# Designing a minibinder against a MarR family regulator

The target was a MarR family transcriptional regulator from Pseudoalteromonadaceae.

Target sequence: MSNNLSDNVCFTLYSATNALIRAFRPILEAYDLTYPQYIVMHSLWYNNQVSLKALSHDTHLDSGTLTPIVKRLESKGLLTRQVSNEDERKKVISLTEQGMQLKIDAEELSTKLMAGSNMSLERIELLRELTLELHTDLTKTDLTKG

Starting binder: QSLEQLLAELAAKHFKYFFQYEEKVDELKDVDPGSEEAKKILKEIKDLASSMASIQAQMISILEKMNQ

Backbone model:
């Protein structure tokens, strides 16, 4: 019977995520982005002008984790936080022109990352589907608290 | 609480600290070296690194128990 740490799905996901982030770091440095900042920017490129709550939902990051990331991106000139015209207490997170321009480079990031991998596109898509399925199931766990 | 559940919670906590660590390292780039602000940020980075190392050691210990 195998006594191999790689047989544990939690550990393999943890290890793969660390490896992915490590592989992204030198690529993202060219754009002056951390990996958490890239996650936020990626979300905003596809769903701009959103509340912090909506961004939290889209990125799967809680507000305590998300707020410092958004502040760093604002200080870099990539987004602004503006008061909503409909509700002065409601703030809208919006990409600046500089922030929107980086979207053109996102496809290059994916290509550069995948160039370091022998996985086929079909296998990568399956991985995406399986990890999304797992995340969806686990976020329903509020119904399974013991 | 199962060992698998505890392992998953530790992994999530490690990534949360890792995200904080990344932002603090990024923040340090904009601060004068040797300033009081830089010293504060460096201490936070050191504390986060220690926390992540402790979590990783705990995860490895749990994995070893699961394989016994």
């Amino acid at each position: 019977m195998s006594n191999n740490l790689s047989d544990n799905v939690c550990f393999t996901l943890y290890s793969a995520t660390n490896a992915l982030i490590r592989a992204f770091r030198p690529i993202l440095e060219a754009y002056d982005l951390t990996y958490p900042q890239y996650i936020v920017m990626h979300s905003l490129w596809y769903n701009n002008q959103v509340s912090l709550k909506a961004l939290s939902h889209d990125t799967h990051l809680d507000s305590g984790t998300l707020t410092p990331i958004v502040k760093r991106l604002e200080s870099k000139g990539l987004l602004t936080r503006q008061v909503s015209n409909e509700d002065e207490r409601k703030k809208v997170i919006s990409l600046t022109e500089q922030g929107m321009q980086l979207k053109i480079d996102a496809e290059e990031l994916s290509t550069k990352l995948m160039a370091g991998s022998n996985m086929s596109l079909e296998r990568i898509e399956l991985l995406r589907e399986l990890t999304l399925e797992l995340h969806t199931d686990l976020t329903k766990t509020d119904l399974t608290k013991g | 609480q199962s060992l698998e559940q505890l392992l998953a919670e530790l992994a999530a906590k490690h990534f949360k600290y890792f995200f904080q660590y990344e932002e603090k390292v990024d923040e340090l780039k904009d601060v004068d070296p040797g300033s009081e602000e830089a010293k504060k940020i460096l201490k936070e980075i050191k504390d986060l690194a220690s926390s992540m190392a402790s979590i990783q050691a705990q995860m490895i210990s749990i994995l070893e128990k699961m394989n016994q």

All structures and effects described here were predicted by computation, and none was tested experimentally.

## The binder's first helix

The first candidate carried L7M/A11E/E23Q/K29N. In the starting binder, Leu7 touched target Cys10, Ala11 touched Tyr14, Glu23 hydrogen-bonded to Thr34 and Gln37, and Lys29 paired with Glu29. Together the swaps were predicted to destabilize the complex severely. No reliable pose emerged; burying a charge at position 11 was one possible cause.

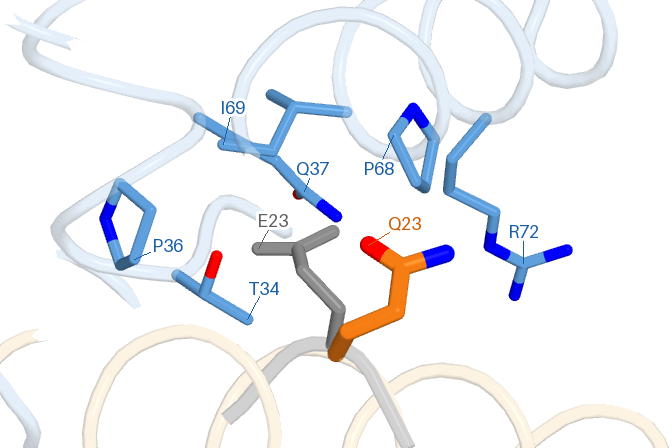
E23Q near target Thr34, Gln37 and Ile69, with the old side chain gray, the new one orange and target residues blue. Throughout, dashed lines are the polar contacts of just the one model drawn; the text follows the consensus of the predictions, so the two can differ.

E22P/D30N replaced two acids: Glu22 formed a salt bridge with target Arg25, and Asp30 with Arg72. This candidate greatly underperformed the starting design in silico. Its position on the target was uncertain, plausibly because proline disrupts helices and both charges were gone.

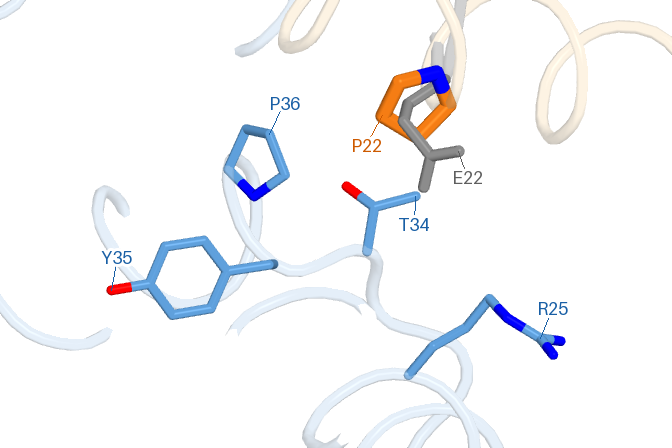
E22P beside target Arg25, Thr34 and Pro36.

K16E/D26Q altered Lys16, paired with target Asp62, and Asp26, paired with Arg72 and Lys76. The modelled interface deteriorated sharply. Both new residues made hydrogen bonds, but Glu16 faced the like charge of Asp62, and Gln26 could not form salt bridges. Charge complementarity probably mattered.

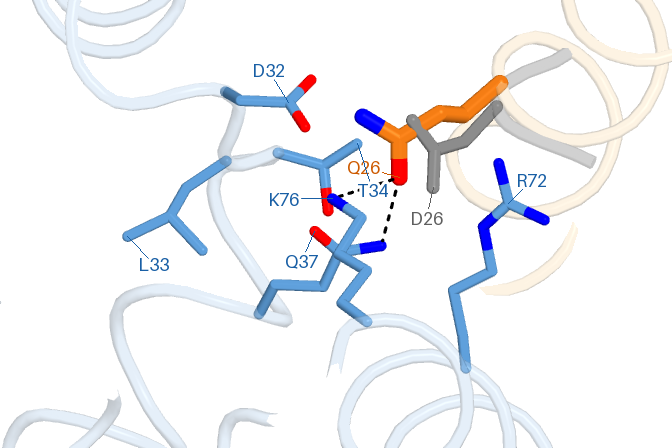
D26Q among target Thr34, Gln37, Arg72 and Lys76.

Next came H14Y/F15R/F18Q/E64R. Binder His14 lay against target Tyr14, Phe15 covered Tyr14, Thr17, Asn18 and Ile21, Phe18 touched Ile21, and Glu64 had no stable partner. The result was a better predicted binder and became the template, the design on which further swaps were made. The new tyrosine rested on target Tyr14, while Arg15 hydrogen-bonded to that residue's backbone and to Asn18. Binder Gln18 and Arg64 made little contact. The larger ring or the added bonds may have helped.

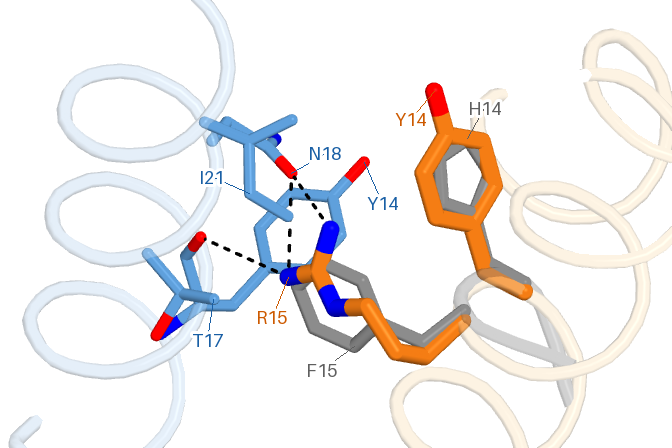
F15R and H14Y against target Tyr14, Thr17, Asn18 and Ile21.

## Nonpolar patches facing both helices

In Q20L/L63A, the outgoing Gln20 lacked a lasting contact, while Leu63 touched target Leu5, Asn8 and Phe11. The pair was predicted to strengthen binding and was carried forward. Leu20 reached target Pro68, and Ala63 only grazed Leu5. Binder Ile60 also gained target Phe11, and Asn67 bonded to the Asn4 backbone. New nonpolar packing or a better-seated second helix could explain the gain.

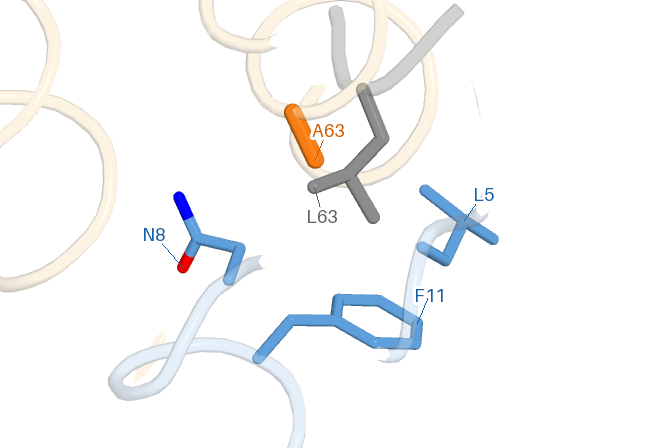
L63A beside target Leu5, Asn8 and Phe11.

Y14S/E22K changed the tyrosine lying on target Tyr14 and the glutamate paired with target Arg25. It gave a far poorer predicted binder, with no dependable pose. Serine probably left a gap, and lysine may have repelled Arg25.

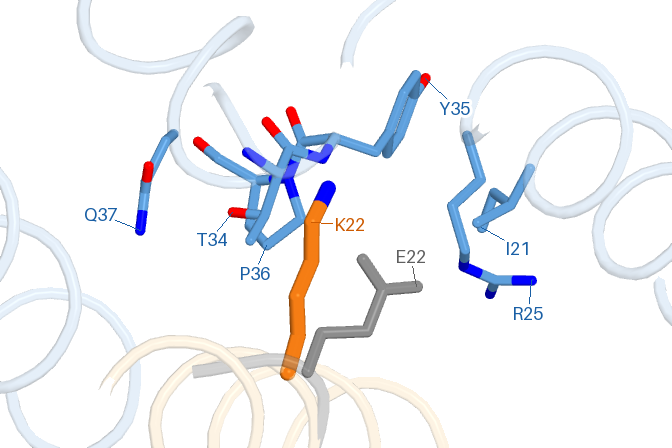
E22K laid onto the template's pose, near target Arg25, Thr34 and Pro36.

L7F/E22M replaced Leu7, on target Cys10, and Glu22, which touched target Thr34 and Pro36 as well as Arg25. The modelled interface improved, and this candidate became the template. Phe7 spanned target Cys10, Phe11 and Tyr14, while Met22 settled against Ile21 and Pro36. Elsewhere, binder Ala63 gained a backbone bond to Asn8 and Met66 reached Cys10, while Ala11 and Arg15 lost their contacts with target Tyr14 and Ile60 left Phe11. Broader hydrophobic contact apparently outweighed the lost salt bridge, though neither swap was tested alone.

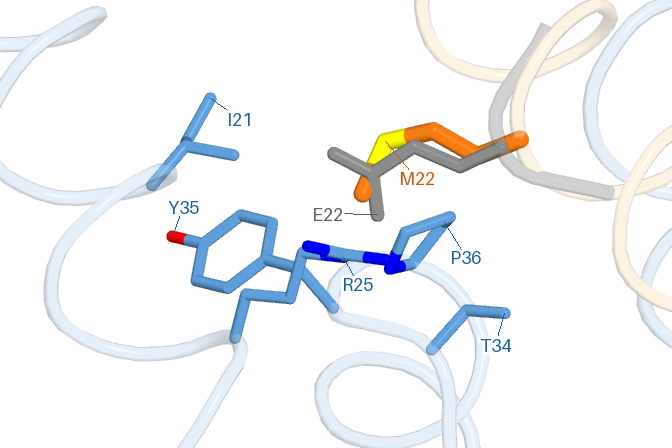
E22M among target Ile21, Arg25 and Pro36.

## The charged edge and the target's N-terminal region

Before D26G/E27D/K29G/I60T, binder Asp26 paired with target Arg72 and Lys76, Glu27 leaned on Arg72, Lys29 paired with Glu29 and Asp32, and Ile60 touched Leu5. The swaps were predicted to weaken binding greatly. Asp27 gained a salt bridge to Arg72 and Thr60 kept Leu5, but the glycines retained only a backbone bond from position 26 to Arg72. Lost charge pairs and a floppier helix were likely causes.

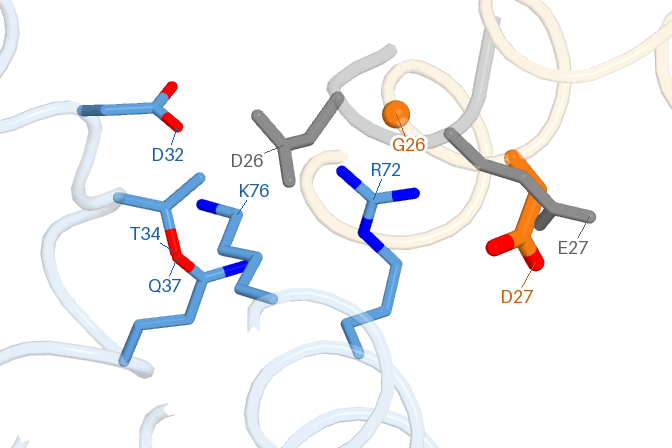
D26G and E27D near target Asp32, Arg72 and Lys76.

E9D/Q18K/A63V/R64E involved both helices. Binder Glu9 had no regular partner, Gln18 brushed target Asn18 and Ile21, Ala63 met Asn8 and Phe11, and Arg64 now touched Leu5. The candidate underperformed badly in silico. It could not be placed reliably, so no contacts explained the loss.

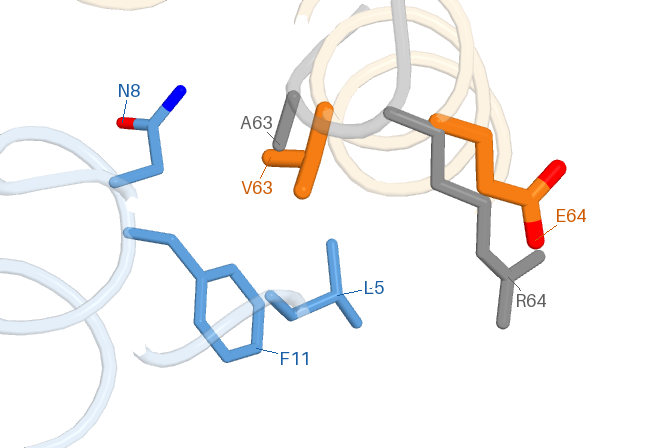
A63V and R64E laid onto the template's pose, near target Leu5, Asn8 and Phe11.

E4M/R15Q exchanged Glu4, which grazed target Cys10, and Arg15, which touched Thr17 and Ile21 and bonded to Asn18. Predicted binding was essentially unchanged, and the template stayed. Met4 contacted target Cys10 and Leu138, Gln15 merely brushed Leu61, and binder Gln18 took over the bond to Asn18. Gains and losses may have cancelled.

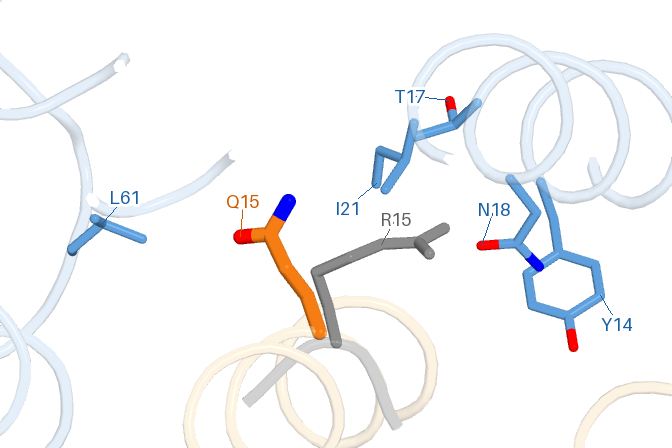
R15Q near target Thr17, Asn18, Ile21 and Leu61.

E9D/M22E/R64I/N67Y changed the unengaged Glu9, along with Met22 on target Ile21 and Pro36, Arg64 on Leu5, and Asn67, bonded to the Asn4 backbone. This was a poorer predicted binder. Glu22 regained target Arg25 but left Ile21, Ile64 scarcely reached Leu5, and Tyr67 shifted to Asp7 and Asn8. The restored salt bridge seemingly did not repay the lost packing.

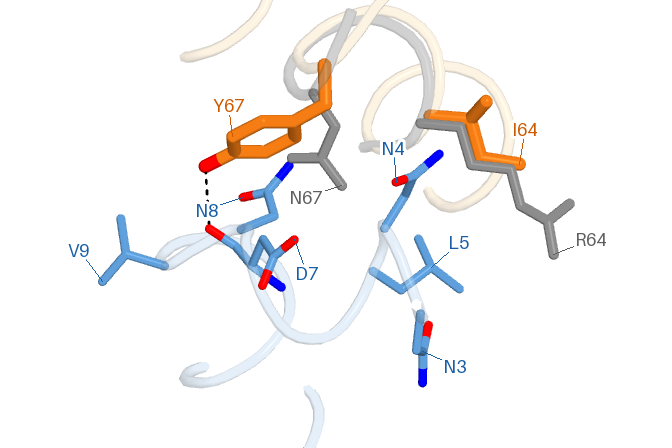
N67Y and R64I beside target Asn4, Leu5, Asp7 and Asn8.

Q56E/A63V altered Gln56, hydrogen-bonded to target Tyr14, and Ala63, against target Asn8 and Phe11. The candidate performed about like the template in silico and was not adopted. Glu56 kept the bond and also lay against the ring, while Val63 touched Leu5, Asn8 and Phe11. Valine thus seemed tolerable, and unlikely to be the sole cause of the earlier loss involving A63V.

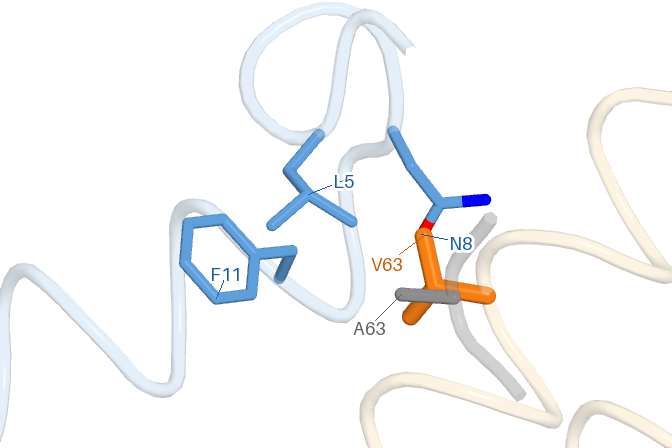
A63V among target Leu5, Asn8 and Phe11.

## The surfaces around target Tyr14 and Pro36

F7Q/Y14F/F19K/Q68M changed three aromatic residues. Binder Phe7 covered target Cys10, Phe11 and Tyr14, binder Tyr14 met that same tyrosine, and Phe19 sat among Tyr35, Pro36, Leu61 and Thr65. Gln68 only grazed target Asn3. The swaps were predicted to destabilize the complex drastically, and no trustworthy pose remained. Polar residues at 7 and 19 probably spoiled two hydrophobic patches.

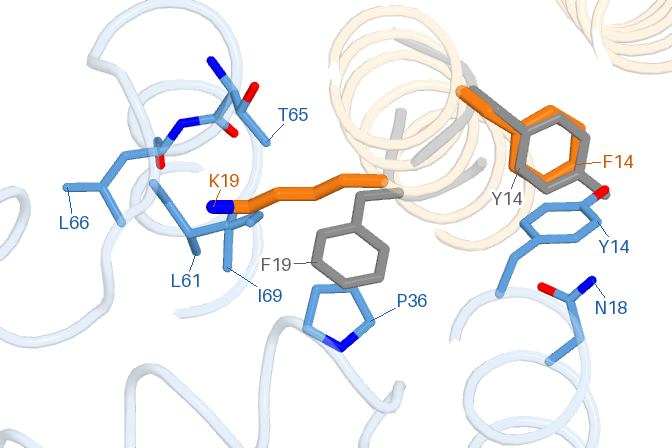
F19K and Y14F laid onto the template's pose, near target Tyr14, Pro36, Leu61 and Thr65.

R15M/Q18F/M22E/A63L replaced Arg15, Gln18 and Met22, all near target Ile21, and Ala63, on target Asn8 and Phe11. The modelled interface deteriorated markedly. Met15 and Phe18 touched Ile21 and Glu22 paired with Arg25, but the bond to target Asn18 vanished. Leu63 reached Leu5 and Phe11, while binder Ile60, Met66 and Asn67 lost contacts, suggesting that its bulk displaced the second helix.

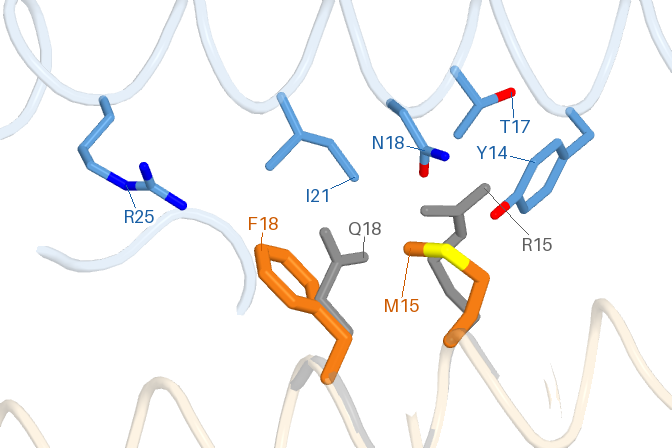
R15M and Q18F near target Thr17, Asn18, Ile21 and Arg25.

With F19N/L20Y/K29R/I60V, the residues exchanged were Phe19 in the pocket by target Pro36, Leu20 on Pro68, Lys29 paired with Glu29 and Asp32, and Ile60 on Leu5. Binding was predicted to weaken greatly, and the binder found no convincing placement. A small, polar residue at 19 was a plausible cause, though not an isolated one.

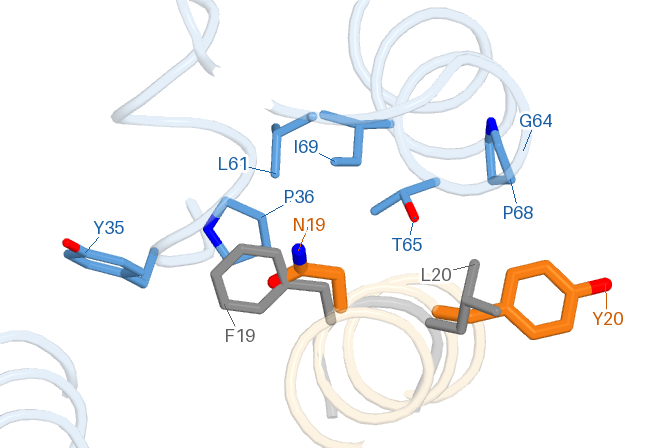
F19N and L20Y laid onto the template's pose, near target Pro36, Leu61, Thr65 and Pro68.

E9D/F19Y/L20V/D30I altered the partnerless Glu9, Phe19 in its pocket, Leu20 on target Pro68, and Asp30, paired with target Arg72. A much poorer predicted binder resulted, without a reliable pose. The pocket may not accommodate an added hydroxyl, although the lost salt bridge or the shorter residue at 20 could also be responsible.

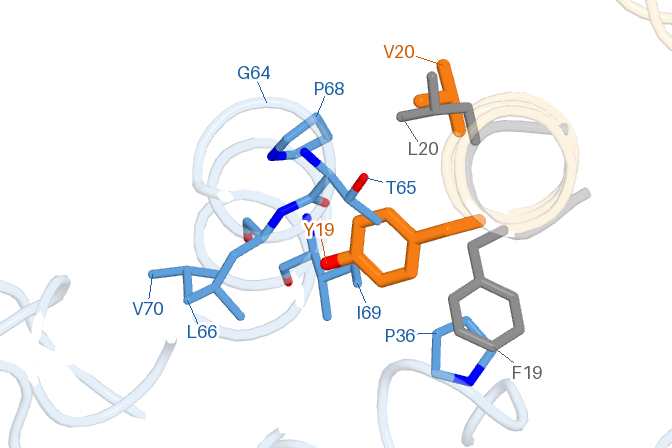
F19Y and L20V laid onto the template's pose, near target Pro36, Thr65, Pro68 and Ile69.

E9D/Y14R changed Glu9, which held no target residue, and the binder tyrosine resting on target Tyr14. In silico it underperformed by a wide margin, and its pose was unresolved. Losing the contact between rings was the likelier reason, but aspartate could also have weakened the helix.

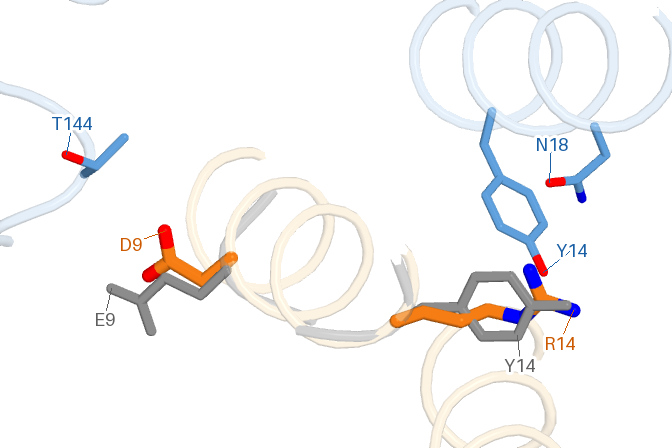
Y14R and E9D laid onto the template's pose, with target Tyr14, Asn18 and Thr144.

F19E/M22E/K29A/N67Y replaced Phe19 and Met22, both on target Pro36, Lys29, paired with Glu29 and Asp32, and Asn67, bonded to Asn4. The combination was predicted to destabilize the complex heavily. No clear binding arrangement emerged, perhaps because two acids now faced a largely nonpolar surface.

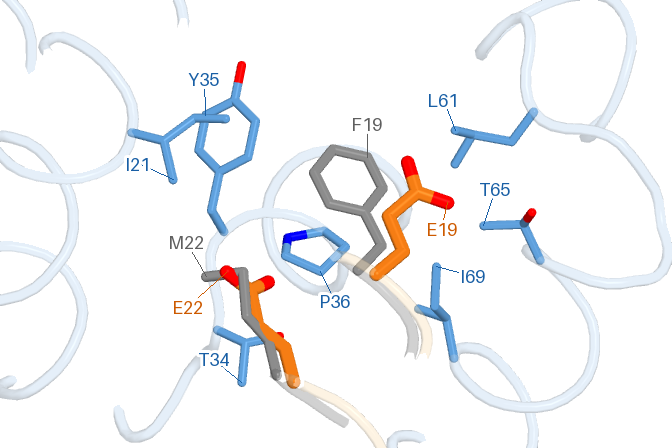
F19E and M22E laid onto the template's pose, near target Ile21, Tyr35, Pro36 and Leu61.

F19V/R64K changed Phe19, among target Tyr35, Pro36, Leu61 and Thr65, and Arg64, on Leu5. The modelled interface deteriorated. Val19 kept Pro36 and Thr65 and gained Ile69, but lost Tyr35 and Leu61. Binder Lys64 hardly reached Leu5, and Arg15 left Ile21. Valine probably preserved the pose by being nonpolar, yet underfilled the pocket.

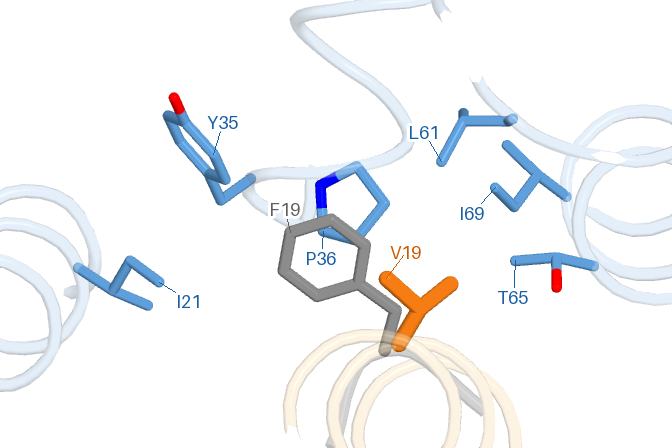
F19V among target Tyr35, Pro36, Leu61, Thr65 and Ile69.

## The whole interface

The best design combined H14Y/F15R/F18Q/E64R, Q20L/L63A and L7F/E22M, and was a far better predicted binder than the starting design.

Final binder: QSLEQLFAELAAKYRKYQFLYMEKVDELKDVDPGSEEAKKILKEIKDLASSMASIQAQMISIARKMNQ

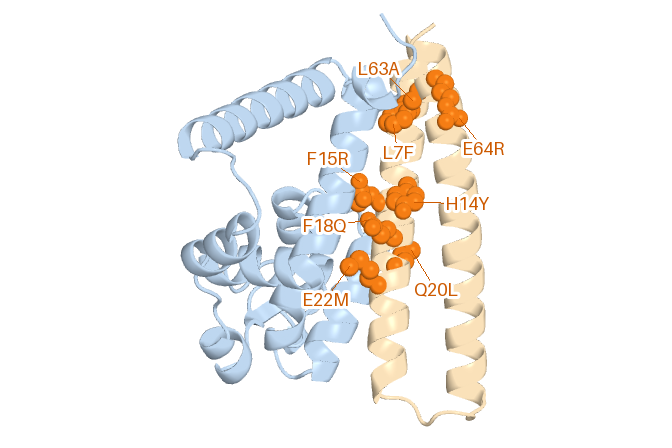
The final complex, with the target pale blue, the binder pale orange and side chains that differ from the start as orange spheres.

Because swaps always came in groups, the preferences at single positions remained inferences. The predictions favored a hydrophobic core of binder residues: Phe19 in the pocket by target Pro36 and Leu61, Tyr14 and Phe7 around target Tyr14, Leu20 on Pro68, and Met22 on Ile21 and Pro36.

Around that core they favored matched charges, with binder Lys16 facing target Asp62, Asp26 and Asp30 facing the Arg72 and Lys76 patch, and Lys29 facing Glu29 and Asp32. Binder Glu23 supplied hydrogen bonds to Thr34 and Gln37. Position 63 suited a small residue, alanine or valine, and a hydrogen bond to target Asn18 could apparently come from position 15 or 18.

The predictions disfavored candidates that replaced Phe19, removed the ring at 14, put proline or glycine into the first helix, or reversed a charge that had formed a salt bridge.